Client: How does a binder cover a site where greasy and aromatic side chains lie among glutamates and histidines, without leaving polar groups buried and unpaired? My target is a DUF6795 domain-containing protein from Pseudomonadota.

Target sequence: MYRRLSQLALILVTLCIQGNAMAFSKTYYLFSEVKGTVFLNGKPVQGAEVEQEYNWHWKKEKKSSTTTTDEQGRFSFPTITGKSISAGLLPHEPVIVQYLRIRHEGKEYQGWFHAKHNYEDLGELKGRPIRLKCELTDEPGPHPDIESYGICTAAE

Starting minibinder: GKYILLLKVVPKEEYEKNKEKIYEEIVKAVKKHIEKAVSIFVFLYADADVKEEEVEELEKKIKKLSPKVKVQSSLLKSSDKDKVLFWIKIRIN

The two are predicted to dock like this:
Amino acid sequence: MYRRLSQLALILVTLCIQGNAMAFSKTYYLFSEVKGTVFLNGKPVQGAEVEQEYNWHWKKEKKSSTTTTDEQGRFSFPTITGKSISAGLLPHEPVIVQYLRIRHEGKEYQGWFHAKHNYEDLGELKGRPIRLKCELTDEPGPHPDIESYGICTAAE
Amino acid sequence: GKYILLLKVVPKEEYEKNKEKIYEEIVKAVKKHIEKAVSIFVFLYADADVKEEEVEELEKKIKKLSPKVKVQSSLLKSSDKDKVLFWIKIRIN
Repeated sequence: MYRRLSQLALILVTLCIQGNAMAFSKTYYLFSEVKGTVFLNGKPVQGAEVEQEYNWHWKKEKKSSTTTTDEQGRFSFPTITGKSISAGLLPHEPVIVQYLRIRHEGKEYQGWFHAKHNYEDLGELKGRPIRLKCELTDEPGPHPDIESYGICTAAE
Repeated sequence: GKYILLLKVVPKEEYEKNKEKIYEEIVKAVKKHIEKAVSIFVFLYADADVKEEEVEELEKKIKKLSPKVKVQSSLLKSSDKDKVLFWIKIRIN
């Protein structure tokens, strides 16, 4: 009887340790899903390279990935998440600097620059998904409606 | 939170020639919102010729407006070699 109680106490301690580790391993949304379309003079651009980059200030972590546009000029990036025990335990102001860069025929275009101040999914645009229209003949500029700088504007 | 966004775009040559005046104009614009401000994010978006010390100087000038307001700055690399962009986000209550 004491052997089984001792085994149960060991199992309970193990489960508590595992549960606490899981509670400290929160998921942080670093860059919500992006869908967009690239145009040149109003015509879809196939085969443009789109680079997504974020800089997570708290962890000093930078990552990038690339995709290419399809026959209709469309590109997408899945949601990017991260983990940090210290970000869950220590108060701080969230800052994730986000970029999209477009490359076509040897030229590079600044598509999107946004500073995200939360760790929420779809938190960039207060719950609206990131849907972009990027015209390569446009000059980069401010877009207050999506809190962004670049050539890309809100689609829809 | 609510943010007030201040944007100033300056030709690179004008920035180099008139930096102190440009900084004074920015500080004056931020000052209009300082009483409601909780935190301020200063982004300077420029090519590699602009150095971190330059954005740090602007940060120091903004910090002088209120000891209670947290001010952070970042110098961000721009693909636009002809312009310097100041993107300032003022979080307010």

Consultant: It has to match shape and polarity together. All structures and outcomes here are computed, and none of these binders has been made or assayed. The starting design, our first template, lays its sheet against a site built largely from strands. Binder Phe43, Leu76 and Trp87 gather around target Phe113, while binder Lys89 and Arg91 form salt bridges with target Glu147 and Glu93, respectively.

Client: What does the first step, S39A+F41A, do?

Consultant: Computed binding goes down. In the template, Phe41 rests against target Glu93, Val95 and His117, while Ser39 only grazes Glu93. The variant cannot be placed reliably, so the lost ring is a plausible cause but an unproven one.

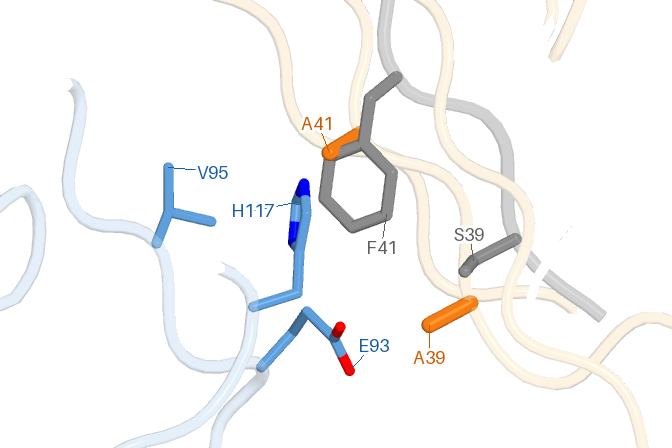
S39A+F41A, with old side chains in gray, new ones in orange, and target Glu93, Val95 and His117 in blue. Here and below, any dashes link polar atoms that lie close in one sampled model; the text goes by what most predictions agree on, which may be fewer bonds.

Client: And F43L+K83S?

Consultant: The predicted effect is about neutral, and the template stays. Leu43 keeps the phenylalanine's contact with target Phe113 and trades Ala115 for Val97, so another hydrophobic group seems tolerable here. Neither lysine nor serine at binder position 83 has a consistent partner in this setting.

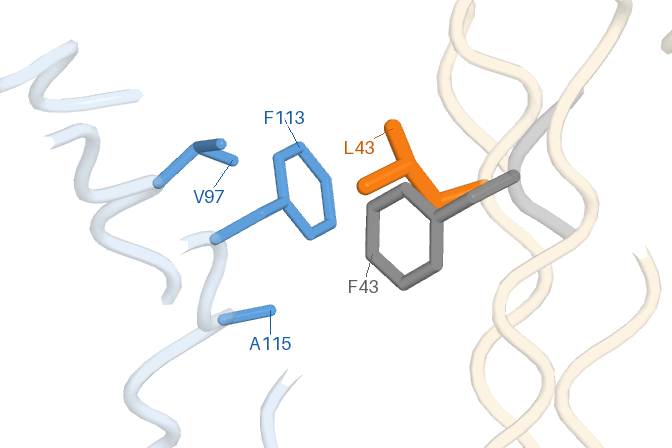
F43L beside target Val97, Phe113 and Ala115.

Client: What about F41T+F43W?

Consultant: The modelled interaction gets weaker, with no dependable bound structure. Threonine may cover target Val95 and His117 poorly, and tryptophan may crowd the space by Phe113 and Ala115, but the effects cannot be separated.

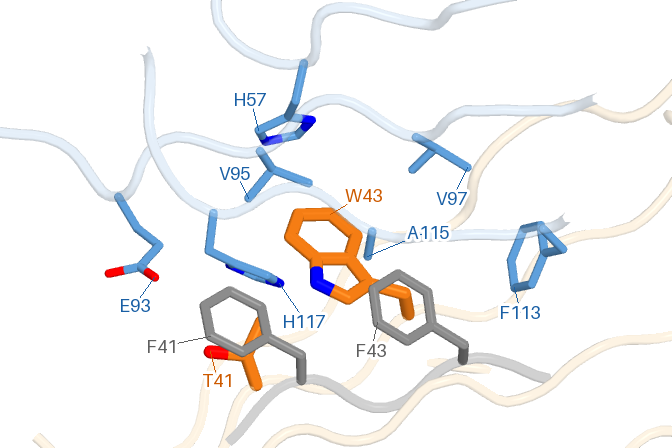
F41T+F43W near target Val95, Phe113, Ala115 and His117.

Client: How does F41M+F43Y fare?

Consultant: Its predicted effect is negative, and the binder's placement is again uncertain. Methionine replaces a flat ring with a flexible chain, and tyrosine brings a hydroxyl toward the nonpolar target Phe113 and Ala115. Either could be costly.

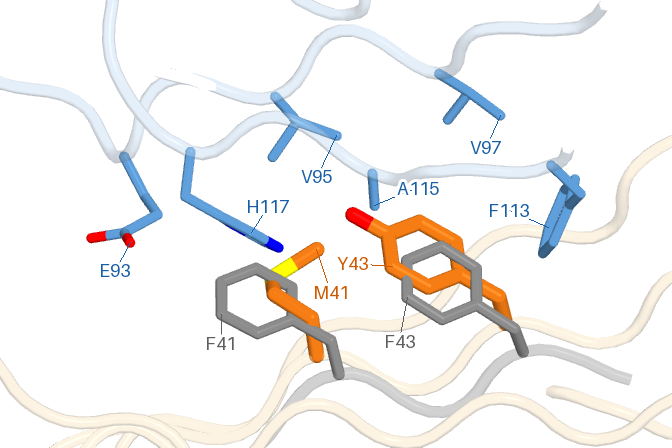
F41M+F43Y with target Glu93, Val95, Phe113 and Ala115.

Client: What happens with L76F+W87Y?

Consultant: Computed binding goes up sharply, and this becomes the template. Phe76 retains the leucine's contact with target Phe113 and also reaches Val97. Where Trp87 lies against target Phe113, Glu147, Ser148 and Tyr149, Tyr87 settles on Phe113, His114 and Ala115 and hydrogen-bonds to the backbone of Ala115 and Glu147. A hydroxyl can both donate and accept, which may suit this spot, although the gain belongs to the pair. Elsewhere, binder Leu5 now meets target Glu147, and binder Ser79 bonds to target Gln110.

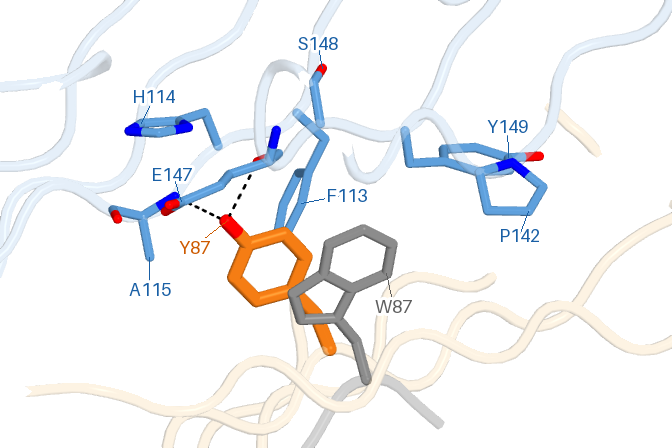
W87Y among target Phe113, His114, Ala115 and Glu147.

Client: What comes of F41M+S79L?

Consultant: The modelled interaction gets much weaker. Met41 touches the same target residues as the phenylalanine, so its contacts explain little. In a binder loop, Ser79 hydrogen-bonds to target Glu108 and Gln110, whereas Leu79 only leans on Arg101. Losing those polar links probably contributes.

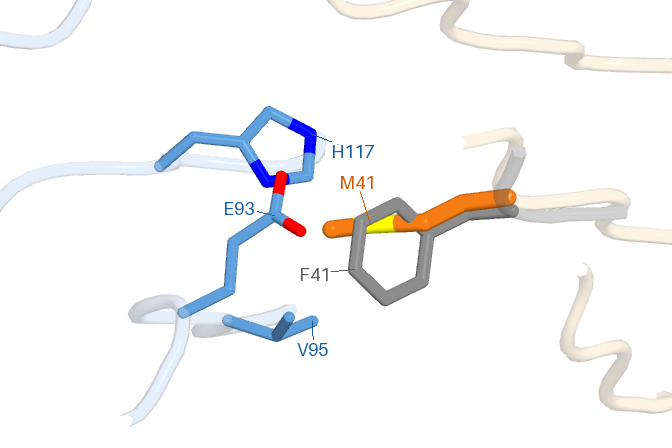
F41M against target Glu93, Val95 and His117.

Client: And F43V+Y45L, on the second strand?

Consultant: Computed binding goes down. Leu45 preserves the tyrosine's packing with target Tyr99, Gln110, Phe113 and Tyr149 but cannot make its hydrogen bond to Gln110. Val43 meets target Phe113 instead of His57, Val95 and Ala115, which Phe43 covers in this template. Both losses may matter.

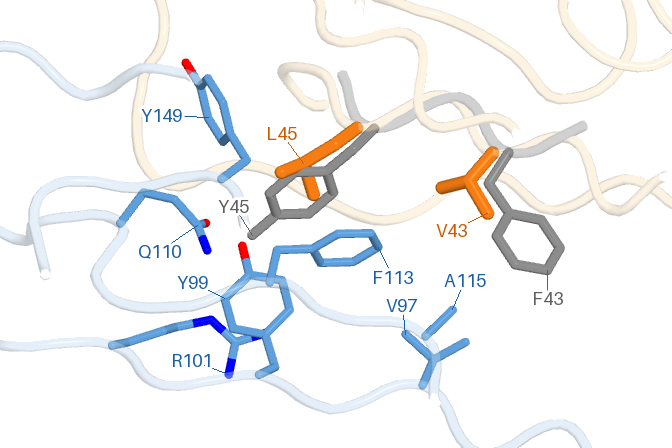
F43V+Y45L facing target Tyr99, Gln110, Phe113, Ala115 and Tyr149.

Client: What does L5E+R91Y give?

Consultant: A strongly negative predicted effect. No trustworthy complex emerges, but charge offers an explanation. Glu5 puts an acid where leucine touches target Glu147, and Tyr91 removes a positive charge beside target Glu93.

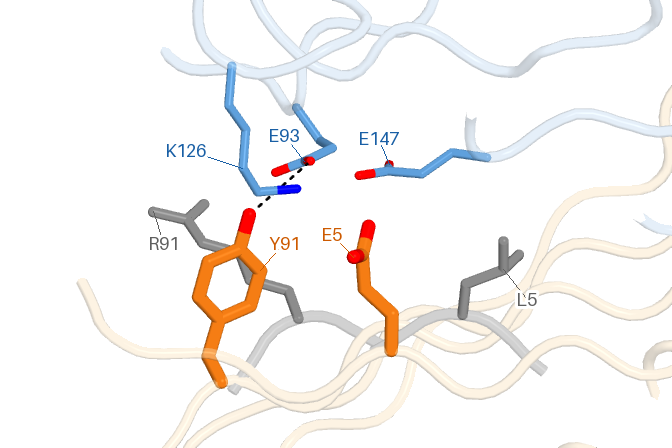
L5E+R91Y near target Glu93, Lys126 and Glu147.

Client: How about L5F+Y87W?

Consultant: Computed binding goes down a long way. Phe5 fails to keep the leucine's contact with target Glu147. Trp87 still lies on target Phe113 but lacks the tyrosine's backbone hydrogen bonds, which fits the idea that the hydroxyl matters more than ring size.

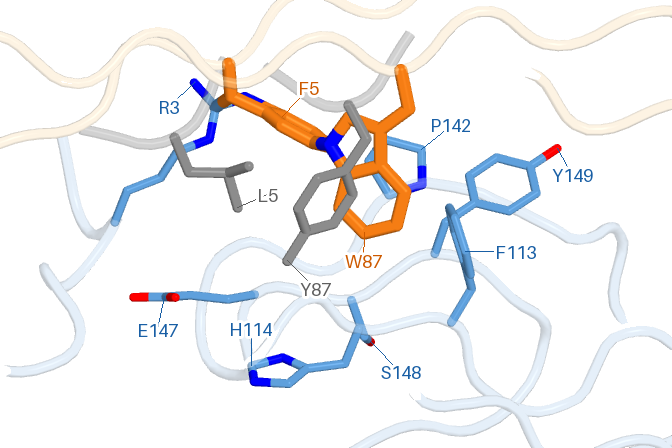
L5F+Y87W with target Phe113, His114, Glu147 and Ser148.

Client: What is the result of L6V+L7I?

Consultant: The modelled interaction gets stronger, and both mutations join the template. Binder position 6 has no lasting target contact before or after, and Ile7 sits on target Pro142 just as leucine does, so the contacts leave the gain unexplained. Beta-branched residues generally favor strands and might steady the binder's first one.

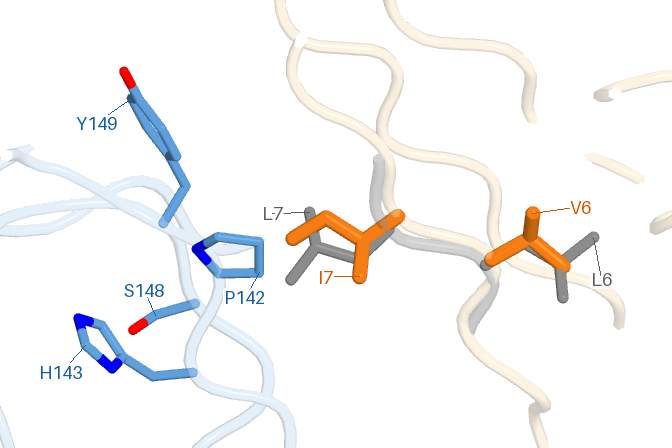
L6V+L7I near target Pro142, His143, Ser148 and Tyr149.

Client: And I7P+F76W?

Consultant: The predicted effect is strongly negative, and the binder shifts on the target. Unlike Phe76, Trp76 misses target Phe113, lying against Glu53, Asn55 and Val97. Pro7 still touches target Pro142 but has no backbone NH for strand pairing. Excess bulk or a distorted strand could cause the shift.

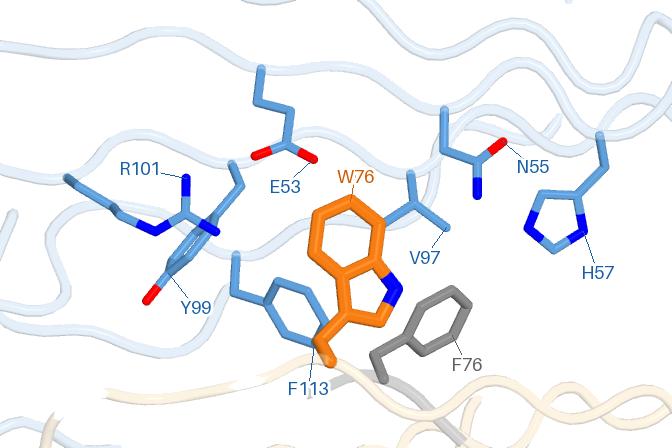
F76W among target Glu53, Asn55, Val97 and Phe113.

Client: Where does Y45H+Y87F lead?

Consultant: The modelled interaction gets weaker. His45 keeps target Tyr99 and Phe113 but loses Gln110 and Tyr149. Phe87, lacking the hydroxyl, gives up the backbone bonds and rests on target Phe113, Ser148 and Tyr149. Aromatic character alone seems insufficient for this pair.

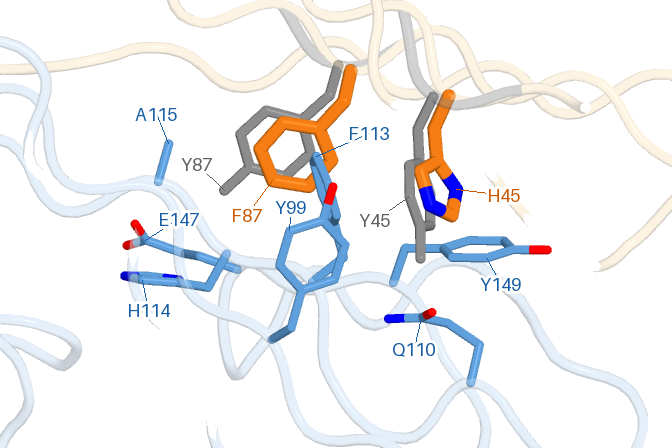
Y45H+Y87F with target Tyr99, Gln110, Phe113, Ala115 and Glu147.

Client: What about I7L+K83I?

Consultant: Computed binding goes down steeply. Leu7 stays on target Pro142. In this template Lys83 forms a salt bridge with target Glu139 and touches Pro140, while Ile83 contacts Tyr149 instead. The lost charge pair may add to the cost of undoing Ile7. The earlier neutral step containing K83S has no such bridge to lose.

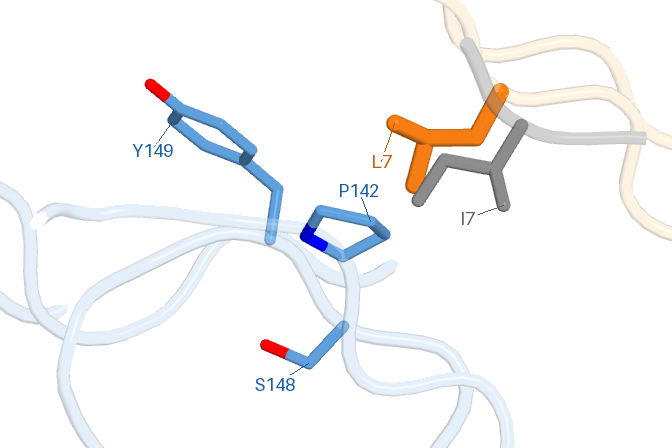
I7L beside target Pro142, Ser148 and Tyr149.

Client: How does L5I+K89L compare?

Consultant: Computed binding is essentially unchanged, so the template is kept. Ile5 maintains the contact with target Glu147. Leu89 remains against target His117 but drops the lysine's salt bridge to Glu147 and its bond to the Ala115 backbone. Those links may be worth little, or new packing elsewhere, such as binder Phe43 on target Val97, may compensate.

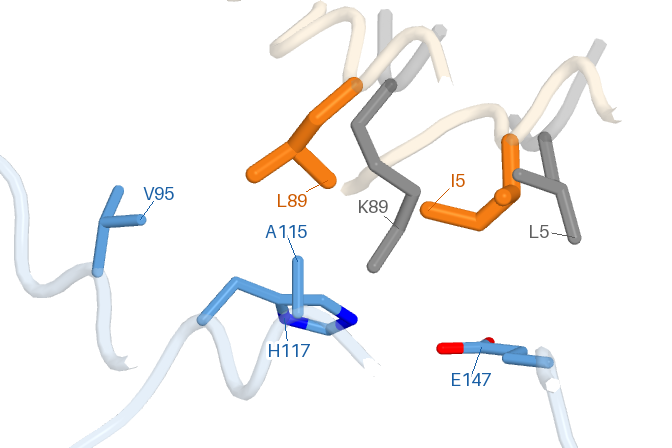
L5I+K89L near target Ala115, His117 and Glu147.

Client: And F41D+Y87P?

Consultant: The modelled interaction gets far weaker, leaving no credible bound arrangement. Aspartate presumably repels target Glu93 while sacrificing the packing of Phe41. Proline removes the ring and hydroxyl of Tyr87 and may disrupt the binder's fourth strand.

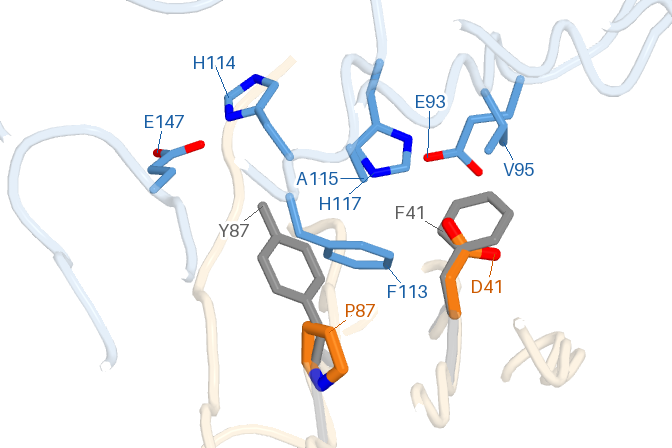
F41D+Y87P laid onto the template's pose, with target Glu93, Val95, Phe113, Ala115 and Glu147.

Client: What does I7A+Y87W do?

Consultant: Its predicted effect is large and negative. Ala7 appears too short to hold target Pro142, and Trp87 again packs without the backbone bonds to target Ala115 and Glu147. Both steps restoring tryptophan fare badly, though each carries another mutation.

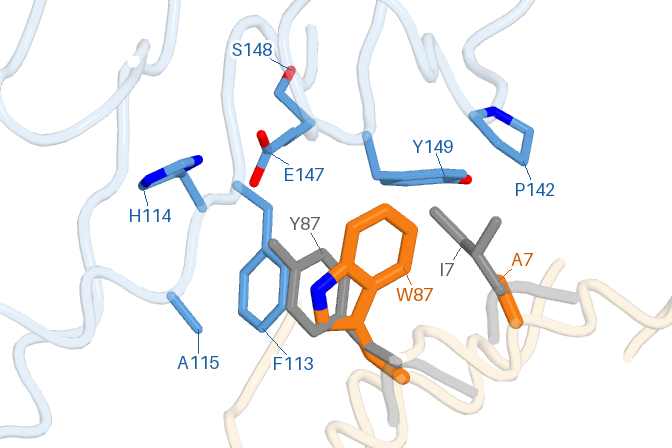
I7A+Y87W with target Phe113, Ala115, Pro142 and Glu147.

Client: What happens with F41M+R91S?

Consultant: Computed binding goes down markedly. Met41 keeps target Glu93 and His117 but loses Val95, and Ser91 lacks the arginine's contact with Glu93. Binder Tyr3 and Ser39 also lose their hydrogen bonds to that glutamate, suggesting that this whole edge loosens.

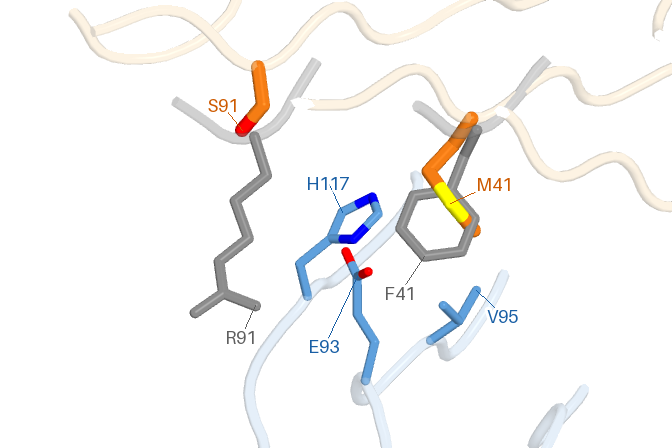
F41M+R91S beside target Glu93, Val95 and His117.

Client: And Y45M+L85Y?

Consultant: The modelled interaction gets much weaker. Met45 retains target Tyr99 and Phe113 but loses Tyr149 and the bond to Gln110. Tyr85 keeps the leucine's contact with target Tyr149 but exchanges Phe113 for Gln110. Together they probably fit this aromatic patch less well.

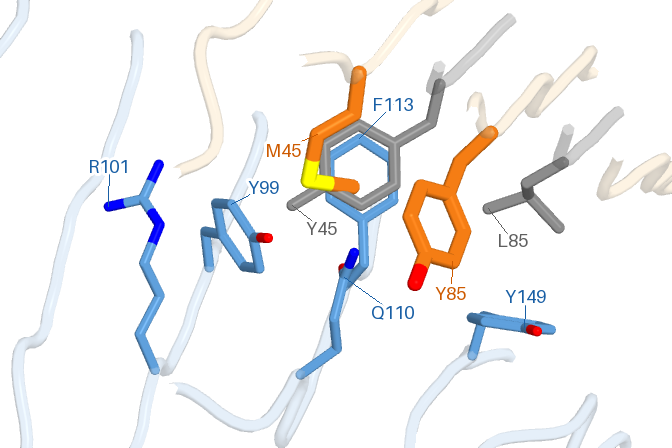
Y45M+L85Y facing target Tyr99, Gln110, Phe113 and Tyr149.

Client: Which design comes out best overall?

Consultant: The template carrying L6V+L7I+L76F+W87Y. Its predicted binding is far stronger than that of the starting design, and its interface is modelled with confidence.

Final sequence: GKYILVIKVVPKEEYEKNKEKIYEEIVKAVKKHIEKAVSIFVFLYADADVKEEEVEELEKKIKKLSPKVKVQSSLFKSSDKDKVLFYIKIRIN

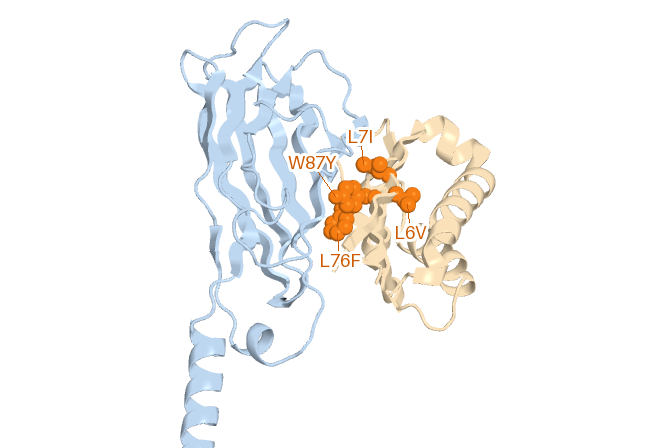
The whole final complex, with the target in pale blue, the binder in pale orange, and side chains that differ from the start as orange spheres.

Client: So what does this target want from a binder?

Consultant: The predictions favor a sheet with a hydrophobic center and well-placed polar groups, though paired mutations make each individual preference an inference. Binder Tyr45, Phe76, Leu85 and Tyr87 surround target Phe113. The tyrosines also supply hydrogen bonds, Tyr45 to target Gln110 and Tyr87 to the backbone of target Ala115 and Glu147. Next to them, the models favor Phe41 over target Val95 and His117, a hydrophobic residue such as phenylalanine at position 43, and Ile7, accompanied by Val6, on target Pro142.

At the rim, they favor polar or positive partners for the target's acids: Ser79 for Glu108, Lys83 for Glu139, and Tyr3, Ser39 and Arg91 for Glu93. The salt bridge from binder Lys89 looks more dispensable. They disfavor acids facing those glutamates, prolines in the strands, tryptophan at 43, 76 or 87, and replacements that remove the ring at 41 or the tyrosine hydrogen bonds.